How does a small protein get a grip on helices whose surface mixes flat aromatic rings with long, charged side chains? That is the problem posed by this site on FliJ, a flagellar protein from Gammaproteobacteria. Tyrosines, leucines and a phenylalanine lie among lysines, glutamines and a glutamate, so a binder must cover greasy patches while accommodating their polar neighbours.

The target sequence is: MTASKRLQPIKRMADKTEKNAAIDLGDSIKDKQDQINKLSQLIGYRDEYLVKLSEKSQLGVSSGQLQQYHLFLNKLNVAINQQRNSVDASEYNVDQKKGTWQNKNSRAQAIGKVMTNLQSKERLIKDRKEANQLDELTTQAFVRNSKIAV

The starting design, a minibinder of 71 residues, is: MPRFSREQMEAIVYLLENVSDPDEARRRVRAEARRSPPPGASPEEIEATGDAMFDAWKFLFDQFEEIDRNQ

All structures and outcomes here are computed rather than measured, with each effect drawn from a comparison of predicted interfaces. Every mutant is built from, and judged against, the best design so far, called the reference. Mutations are always in the binder.

## Alanine at position 59

What does F to A at position 59 do? The mutant ranks far worse. In the reference, this helix 3 phenylalanine rests against the target's K38, Q41, L42 and Y45. With only a methyl group left, the binder cannot be placed reliably, which suggests that the ring is an anchor.

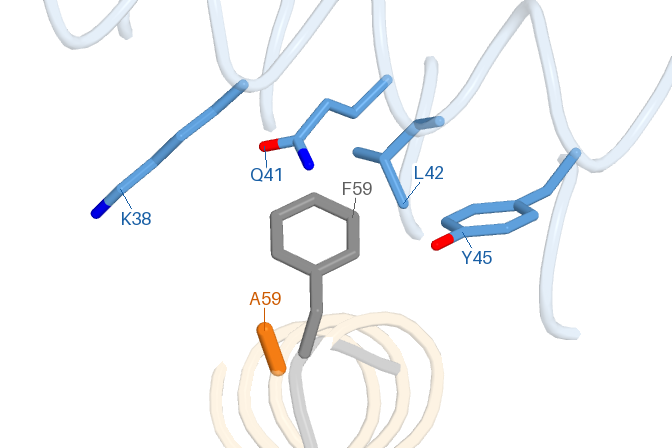
F to A at position 59, overlaid on the reference pose, with the old side chain in gray, the new in orange and target K38, Q41, L42 and Y45 in blue. Only one of the repeated predictions is pictured each time, with dashes for its possible hydrogen bonds; only those that persist from model to model count as bonds in the text.

## Redistributing the rings

What about F to H at position 4, F to N at 59, L to W at 60 and F to Q at 64? The result is a large predicted loss, with no dependable binding geometry. The binder's F4 originally hydrogen-bonds through its backbone to target E48 and K52, while its F64 lies against target F72, K75, L76 and A79. Making both helix 3 phenylalanines polar probably removes much of the packing, though no single mutation can be blamed.

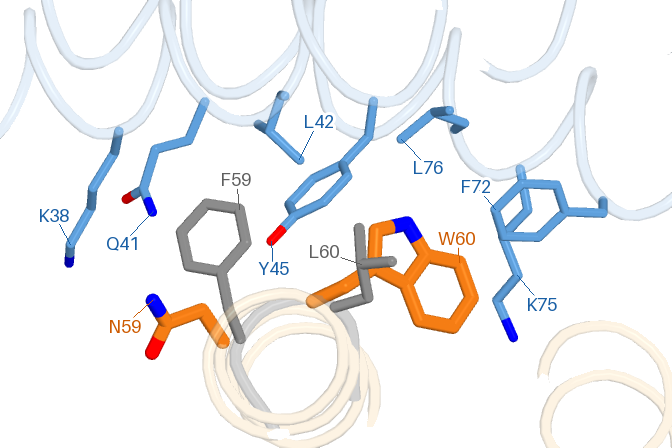
L to W at position 60 and F to N at 59, overlaid on the reference pose near target L42, Y45 and F72.

## A lysine and a tyrosine in helix 3

How does the binder take R to N at position 3, A to K at 56, Q to A at 63 and F to Y at 64? It ranks far worse, and its placement becomes uncertain. The binder's R3 only grazes target E48, but its A56 and Q63 sit against target Y45 and L42, respectively. A long lysine or an added hydroxyl may fit poorly on this closely packed face.

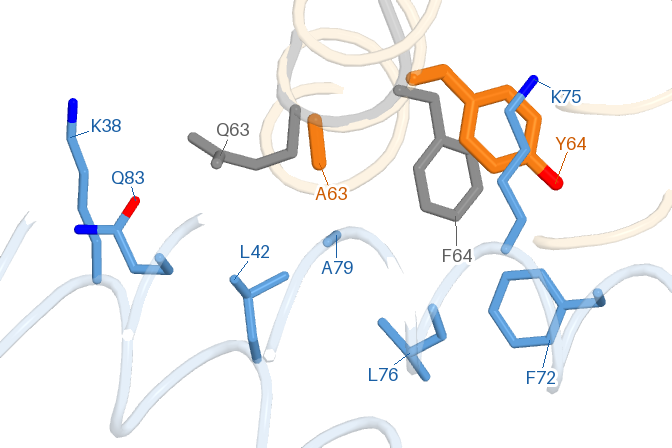
F to Y at position 64 and Q to A at 63, overlaid on the reference pose near target L42, F72 and L76.

## A shorter amide

Does Q to N at position 63 matter? It is predicted to be strongly deleterious. Glutamine lies against the target's L42, whereas asparagine, one methylene shorter, only brushes target K38 and L42. Since the amide is retained, reach seems to be what counts.

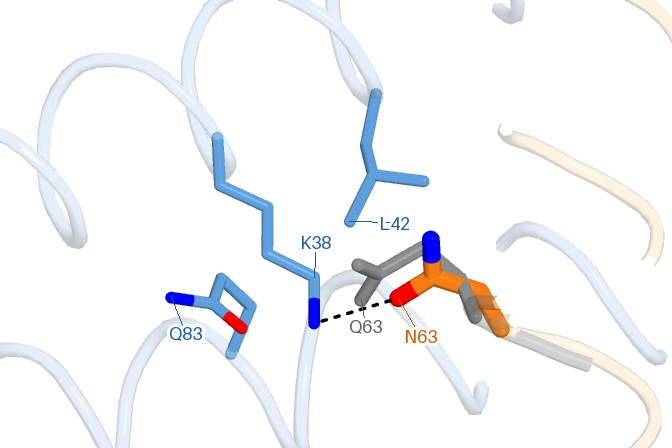
Q to N at position 63, with target K38, L42 and Q83.

## The first residue and helix 3

What follows from M to G at position 1, F to Q at 59, L to S at 60 and I to L at 67? A large predicted loss follows, and no convincing complex emerges. In the reference, the binder's M1, F59 and L60 all touch target Y45, while its I67 meets target V78 and A79. Stripping the hydrophobic cover from that tyrosine is a plausible cause.

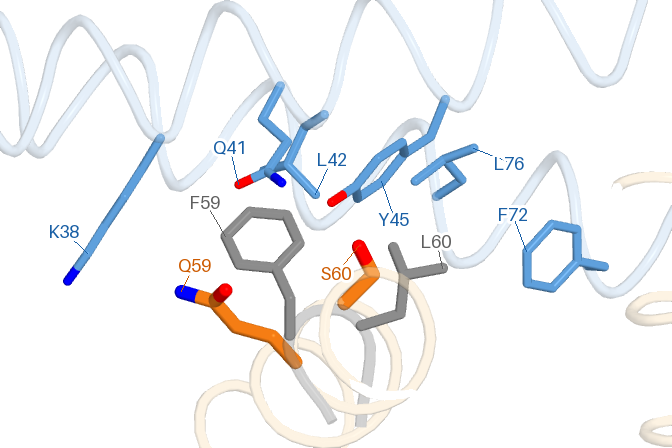
L to S at position 60 and F to Q at 59, with target Q41, L42 and Y45.

## Along helix 1

How do E to R at position 10, V to I at 13, L to I at 16 and L to S at 60 fare? Together they rank far worse, leaving the binder without a clear position. Its E10 originally forms a salt bridge with target K56 and a hydrogen bond with target Y69, and its V13 and L16 both meet target F72. Arginine could turn that attraction into repulsion, although the other mutations may also disturb packing.

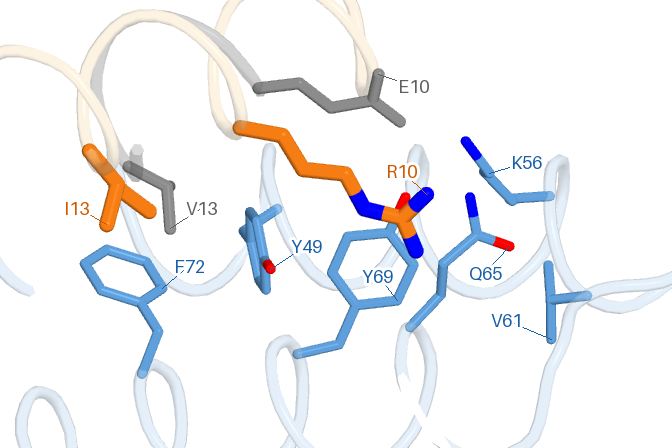
V to I at position 13 and E to R at 10, overlaid on the reference pose near target Y49, K56, Y69 and F72.

## Trading polar and greasy groups

What comes of R to Q at position 3, E to I at 17, F to H at 59 and Q to L at 63? The set is predicted to be strongly deleterious. Histidine keeps a ring at 59, but a smaller, more polar one that may suit target L42 and Y45 less well. With no trustworthy structure for the mutant, that remains a guess.

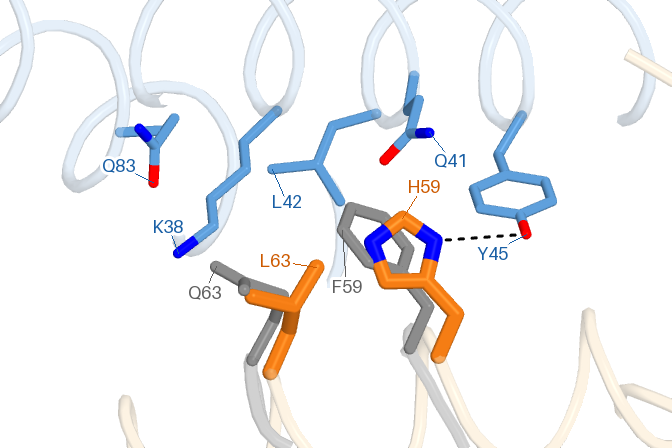
F to H at position 59 and Q to L at 63, with target K38, L42 and Y45.

## Reversing a charge

What does E to R at position 17 do alone? The mutant ranks far worse and has no well-defined placement. This helix 1 glutamate hardly reaches target Q68 and F72, so its contacts do not explain the result. The target's K75 is nearby, however, and might repel an arginine.

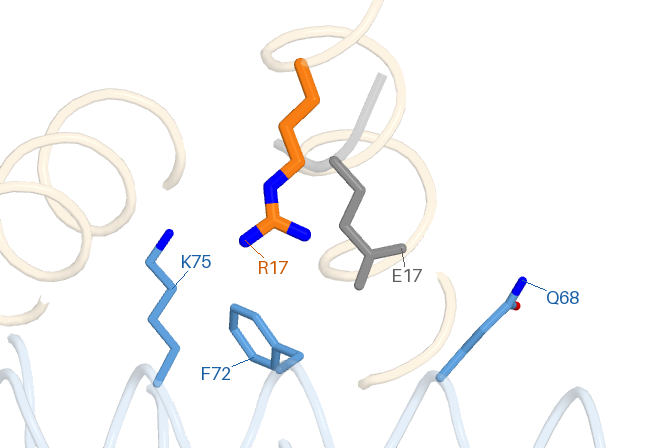
E to R at position 17, overlaid on the reference pose near target Q68, F72 and K75.

## Tyrosine at position 60

How does L to Y at position 60 turn out? It brings a large predicted loss. The leucine sits against target Y45, and with tyrosine in its place the complex is no longer modelled with confidence. The space probably cannot take a rigid ring with a polar tip.

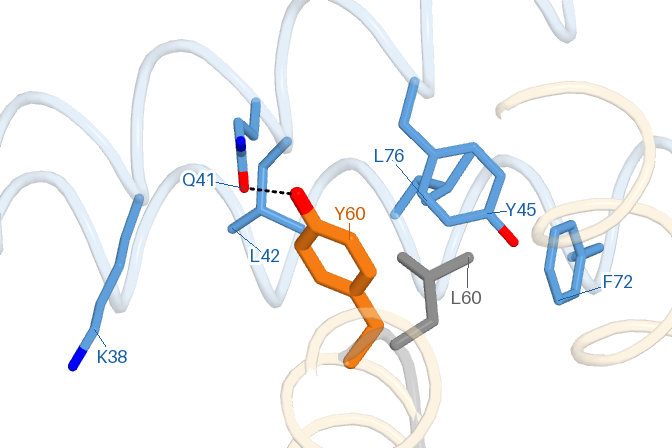
L to Y at position 60, with target L42, Y45, F72 and L76.

## Smaller side chains

What happens with M to G at position 1, V to G at 13, F to L at 59 and I to A at 67? This combination ranks far worse, with no reliable arrangement of the chains. Each mutation shrinks a contacting side chain, including the binder's V13, which touches target Y49 and F72. Glycine may also loosen helix 1.

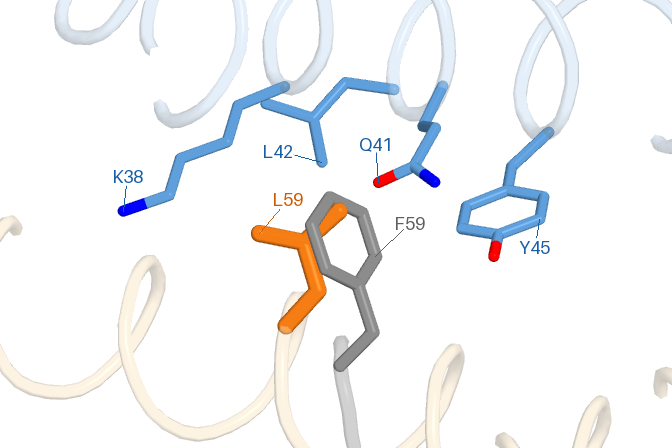
F to L at position 59, with target K38, Q41, L42 and Y45.

## Two helices and a loop

What is the effect of R to L at position 6, M to F at 9, P to Y at 38 and I to A at 67? The mutant ranks better and becomes the reference, carrying all four mutations forward.

In helix 1, L6 keeps the arginine's contacts with target K52 and K56 without putting a positive charge beside the latter. The binder's F9 touches target Y49, as methionine does, and also reaches E48 and K52. Its Y38, in a loop, makes no lasting contact, just like the proline. Its A67 keeps target A79 but gives up V78, and its F4 loses the backbone hydrogen bond to target K52. Less repulsion and broader packing likely outweigh these costs, though no mutation is tested alone.

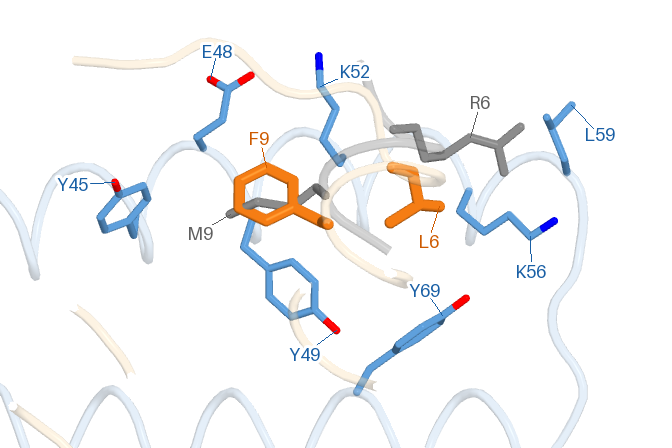
M to F at position 9 and R to L at 6, with target E48, Y49, K52 and K56.

## Branched side chains and an aspartate

Where do P to A at position 2, V to I at 13, L to T at 60 and A to D at 67 lead? They lead to a large predicted loss and an unresolved binding mode. Threonine may be too short and polar to replace leucine against target Y45, and aspartate brings a charge where alanine meets target A79. Either could contribute.

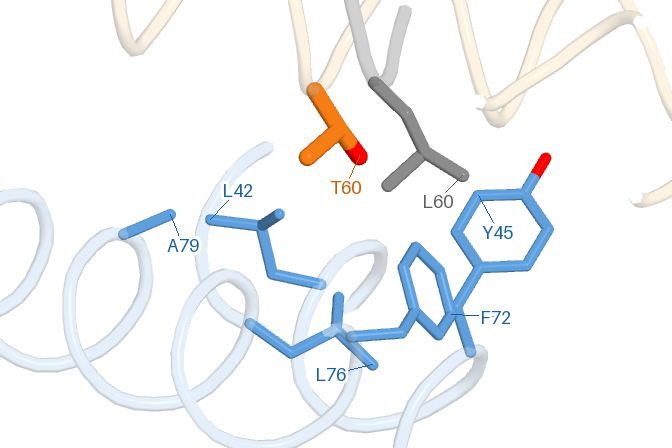
L to T at position 60, overlaid on the reference pose near target L42, Y45 and L76.

## Histidine at position 13

What does V to H at position 13 change? It is predicted to be beneficial, and this mutant is the new reference. Valine touches only target F72, while histidine spans L71 and F72, probably because its flat ring reaches farther. Elsewhere, the binder's F4 gains target Y45 and its L6 gains target Y49 and Y69, while its A67 leaves target A79. Some of the gain may come from this wider settling.

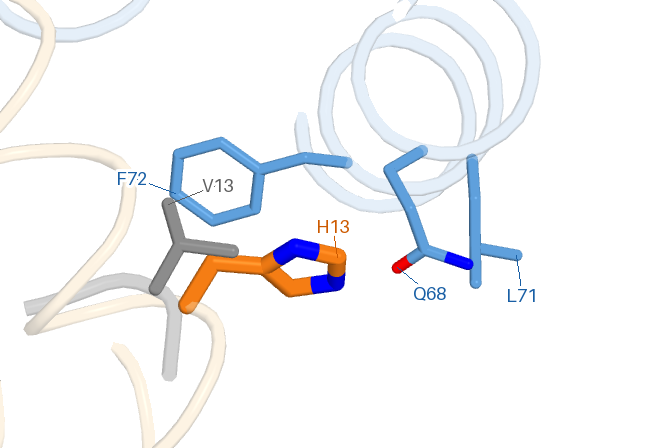
V to H at position 13, with target Q68, L71 and F72.

## A tryptophan and two charges

How do L to W at position 6, F to K at 9, F to L at 59 and A to E at 67 compare? The mutant ranks worse, despite some new contacts. Tryptophan adds target L53, lysine keeps the old ring's partners, and glutamate hydrogen-bonds to the backbone of target A79. However, the binder's L59 misses target K38 and Y45, its H13 loses target L71, and its E10 no longer rests on target Y69. Those losses appear to weigh more.

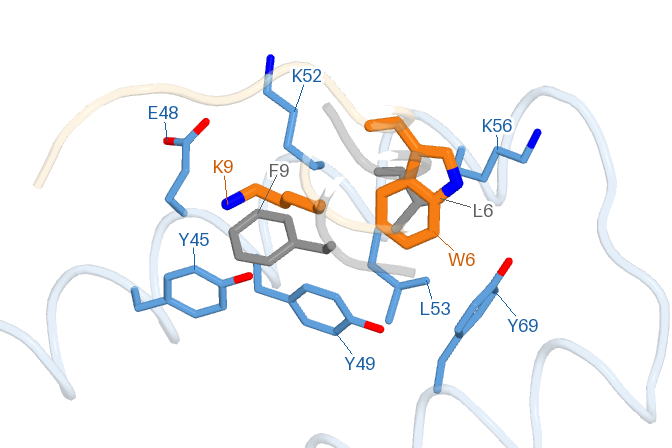
L to W at position 6 and F to K at 9, with target Y49, K52, L53 and K56.

## Leucine at position 67

And A to L at position 67 on its own? The prediction is strongly deleterious. Near the end of helix 3, alanine touches target Q82, and leucine adds target K75, V78 and A79. The binder's D68 even gains a salt bridge to that lysine. Its H13 does lose target L71, but the contacts do not readily explain so large a drop.

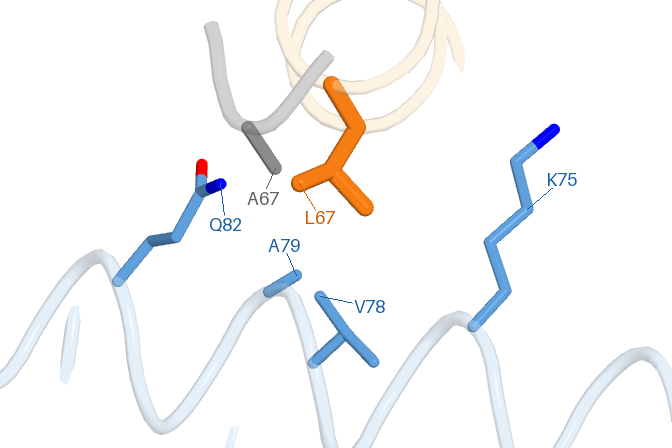
A to L at position 67, with target K75, V78, A79 and Q82.

## From acid to amide

Does E to Q at position 17 make a difference? Yes, it ranks far worse. In the current reference, the glutamate forms a salt bridge with target K75, whereas glutamine finds no stable partner. The binder's M1 also slips off target G44. Glutamine is about the same size as glutamate, so this result and the earlier arginine both point to a need for negative charge.

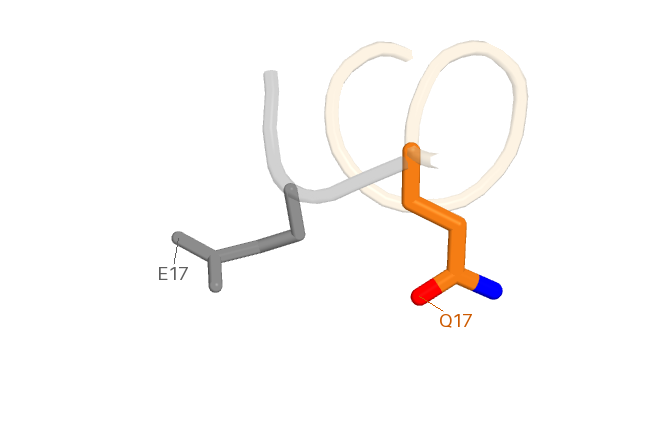
E to Q at position 17, with the reference binder overlaid on the mutant's pose and no target residue near enough to draw.

## Glutamate at position 56

What does A to E at position 56 bring? It is predicted to be neutral, so the reference keeps alanine. Glutamate preserves the contact with target Y45 and adds a hydrogen bond to target Q41. Meanwhile the binder's opening loop shifts: P2 gains target E48, V51 and K52, but M1 and F4 leave target Y45, and M1 also leaves target G44. The changes may simply cancel.

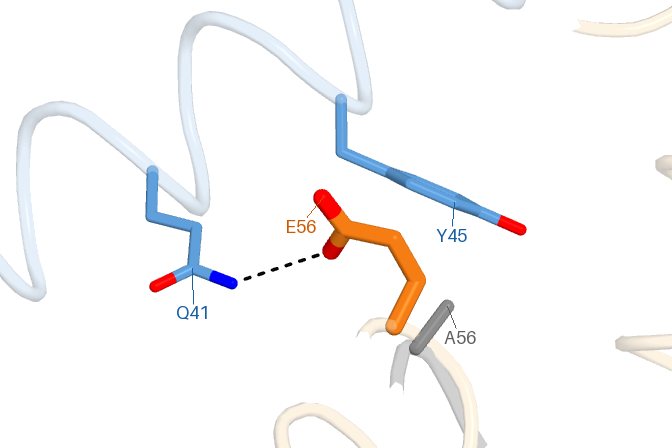
A to E at position 56, with target Q41 and Y45.

## Charges in place of rings

What results from F to R at position 9, H to S at 13, F to E at 59 and A to L at 67? The mutant ranks far worse and sits differently on the target. Its R9 now hydrogen-bonds to target Q41, its E59 pairs with target K75, and its L67 occupies the patch around target Y49 and Y69. Helices 1 and 3 have roughly traded partners, suggesting that the replaced rings help set the orientation.

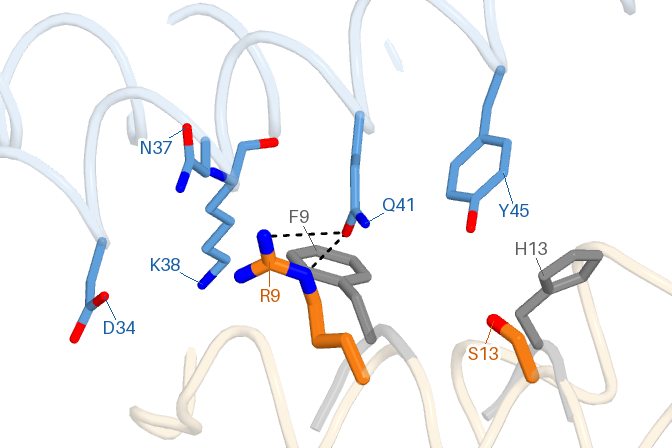
F to R at position 9 and H to S at 13, with the reference binder overlaid on the mutant's pose near target K38, Q41 and Y45.

## Shifting bulk between helices

What about P to V at position 2, L to G at 6, H to V at 13 and A to Y at 56? This is a large predicted loss. Glycine gives up leucine's hold on target Y49, K52, K56 and Y69, and valine no longer reaches target L71. Tyrosine touches only target Y45, as alanine does. The binder's E10 regains its salt bridge with target K56, apparently too little to offset the missing packing.

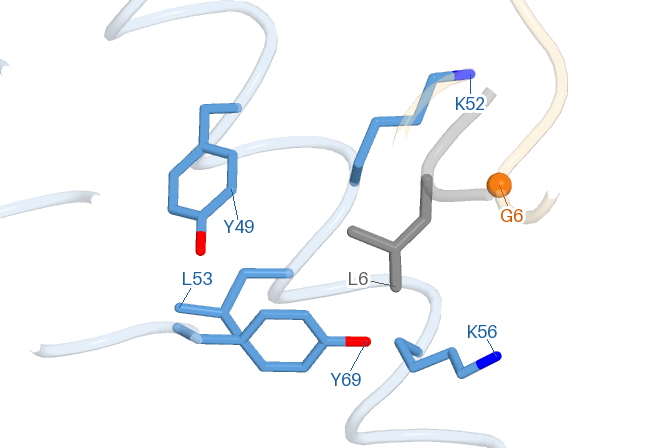
L to G at position 6, with target Y49, K52, K56 and Y69.

## What this target wants

The best design overall is the mutant that introduces V to H at position 13. It also carries R to L at 6, M to F at 9, P to Y at 38 and I to A at 67. It ranks far better than the start, and its interface is predicted with confidence.

Its sequence is: MPRFSLEQFEAIHYLLENVSDPDEARRRVRAEARRSPYPGASPEEIEATGDAMFDAWKFLFDQFEEADRNQ

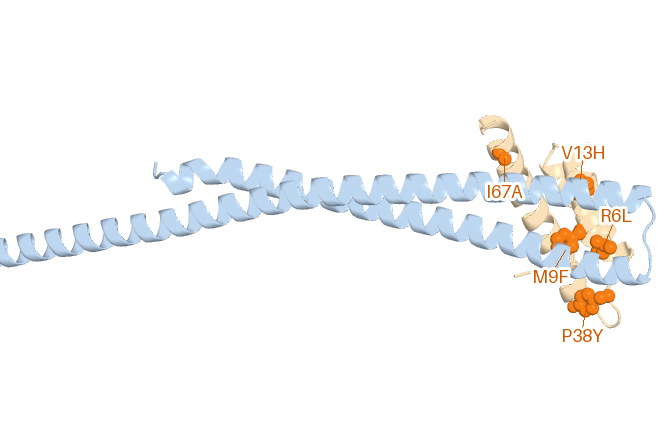
The final complex, with the target in pale blue, the binder in pale orange and side chains that differ from the start as orange spheres.

The predictions favor a binder that lays two helices across the target's aromatic residues. On helix 3, that means phenylalanine at 59 against target K38, Q41, L42 and Y45, leucine at 60 against target Y45, and glutamine at 63 to reach target L42. The binder's F64 covers target F72 and L76, though it is never changed alone. Position 56 accepts alanine or glutamate, and 67 does better with alanine than leucine.

On helix 1, the predictions favor an uncharged, hydrophobic side chain at 6 together with phenylalanine at 9, both around target Y49 and K52. Histidine at 13 spans target L71 and F72, glutamate at 10 hydrogen-bonds to target Y69, and glutamate at 17 pairs with target K75. They argue against removing the ring at 59, putting one at 60, shortening 63, or giving up the negative charge at 17.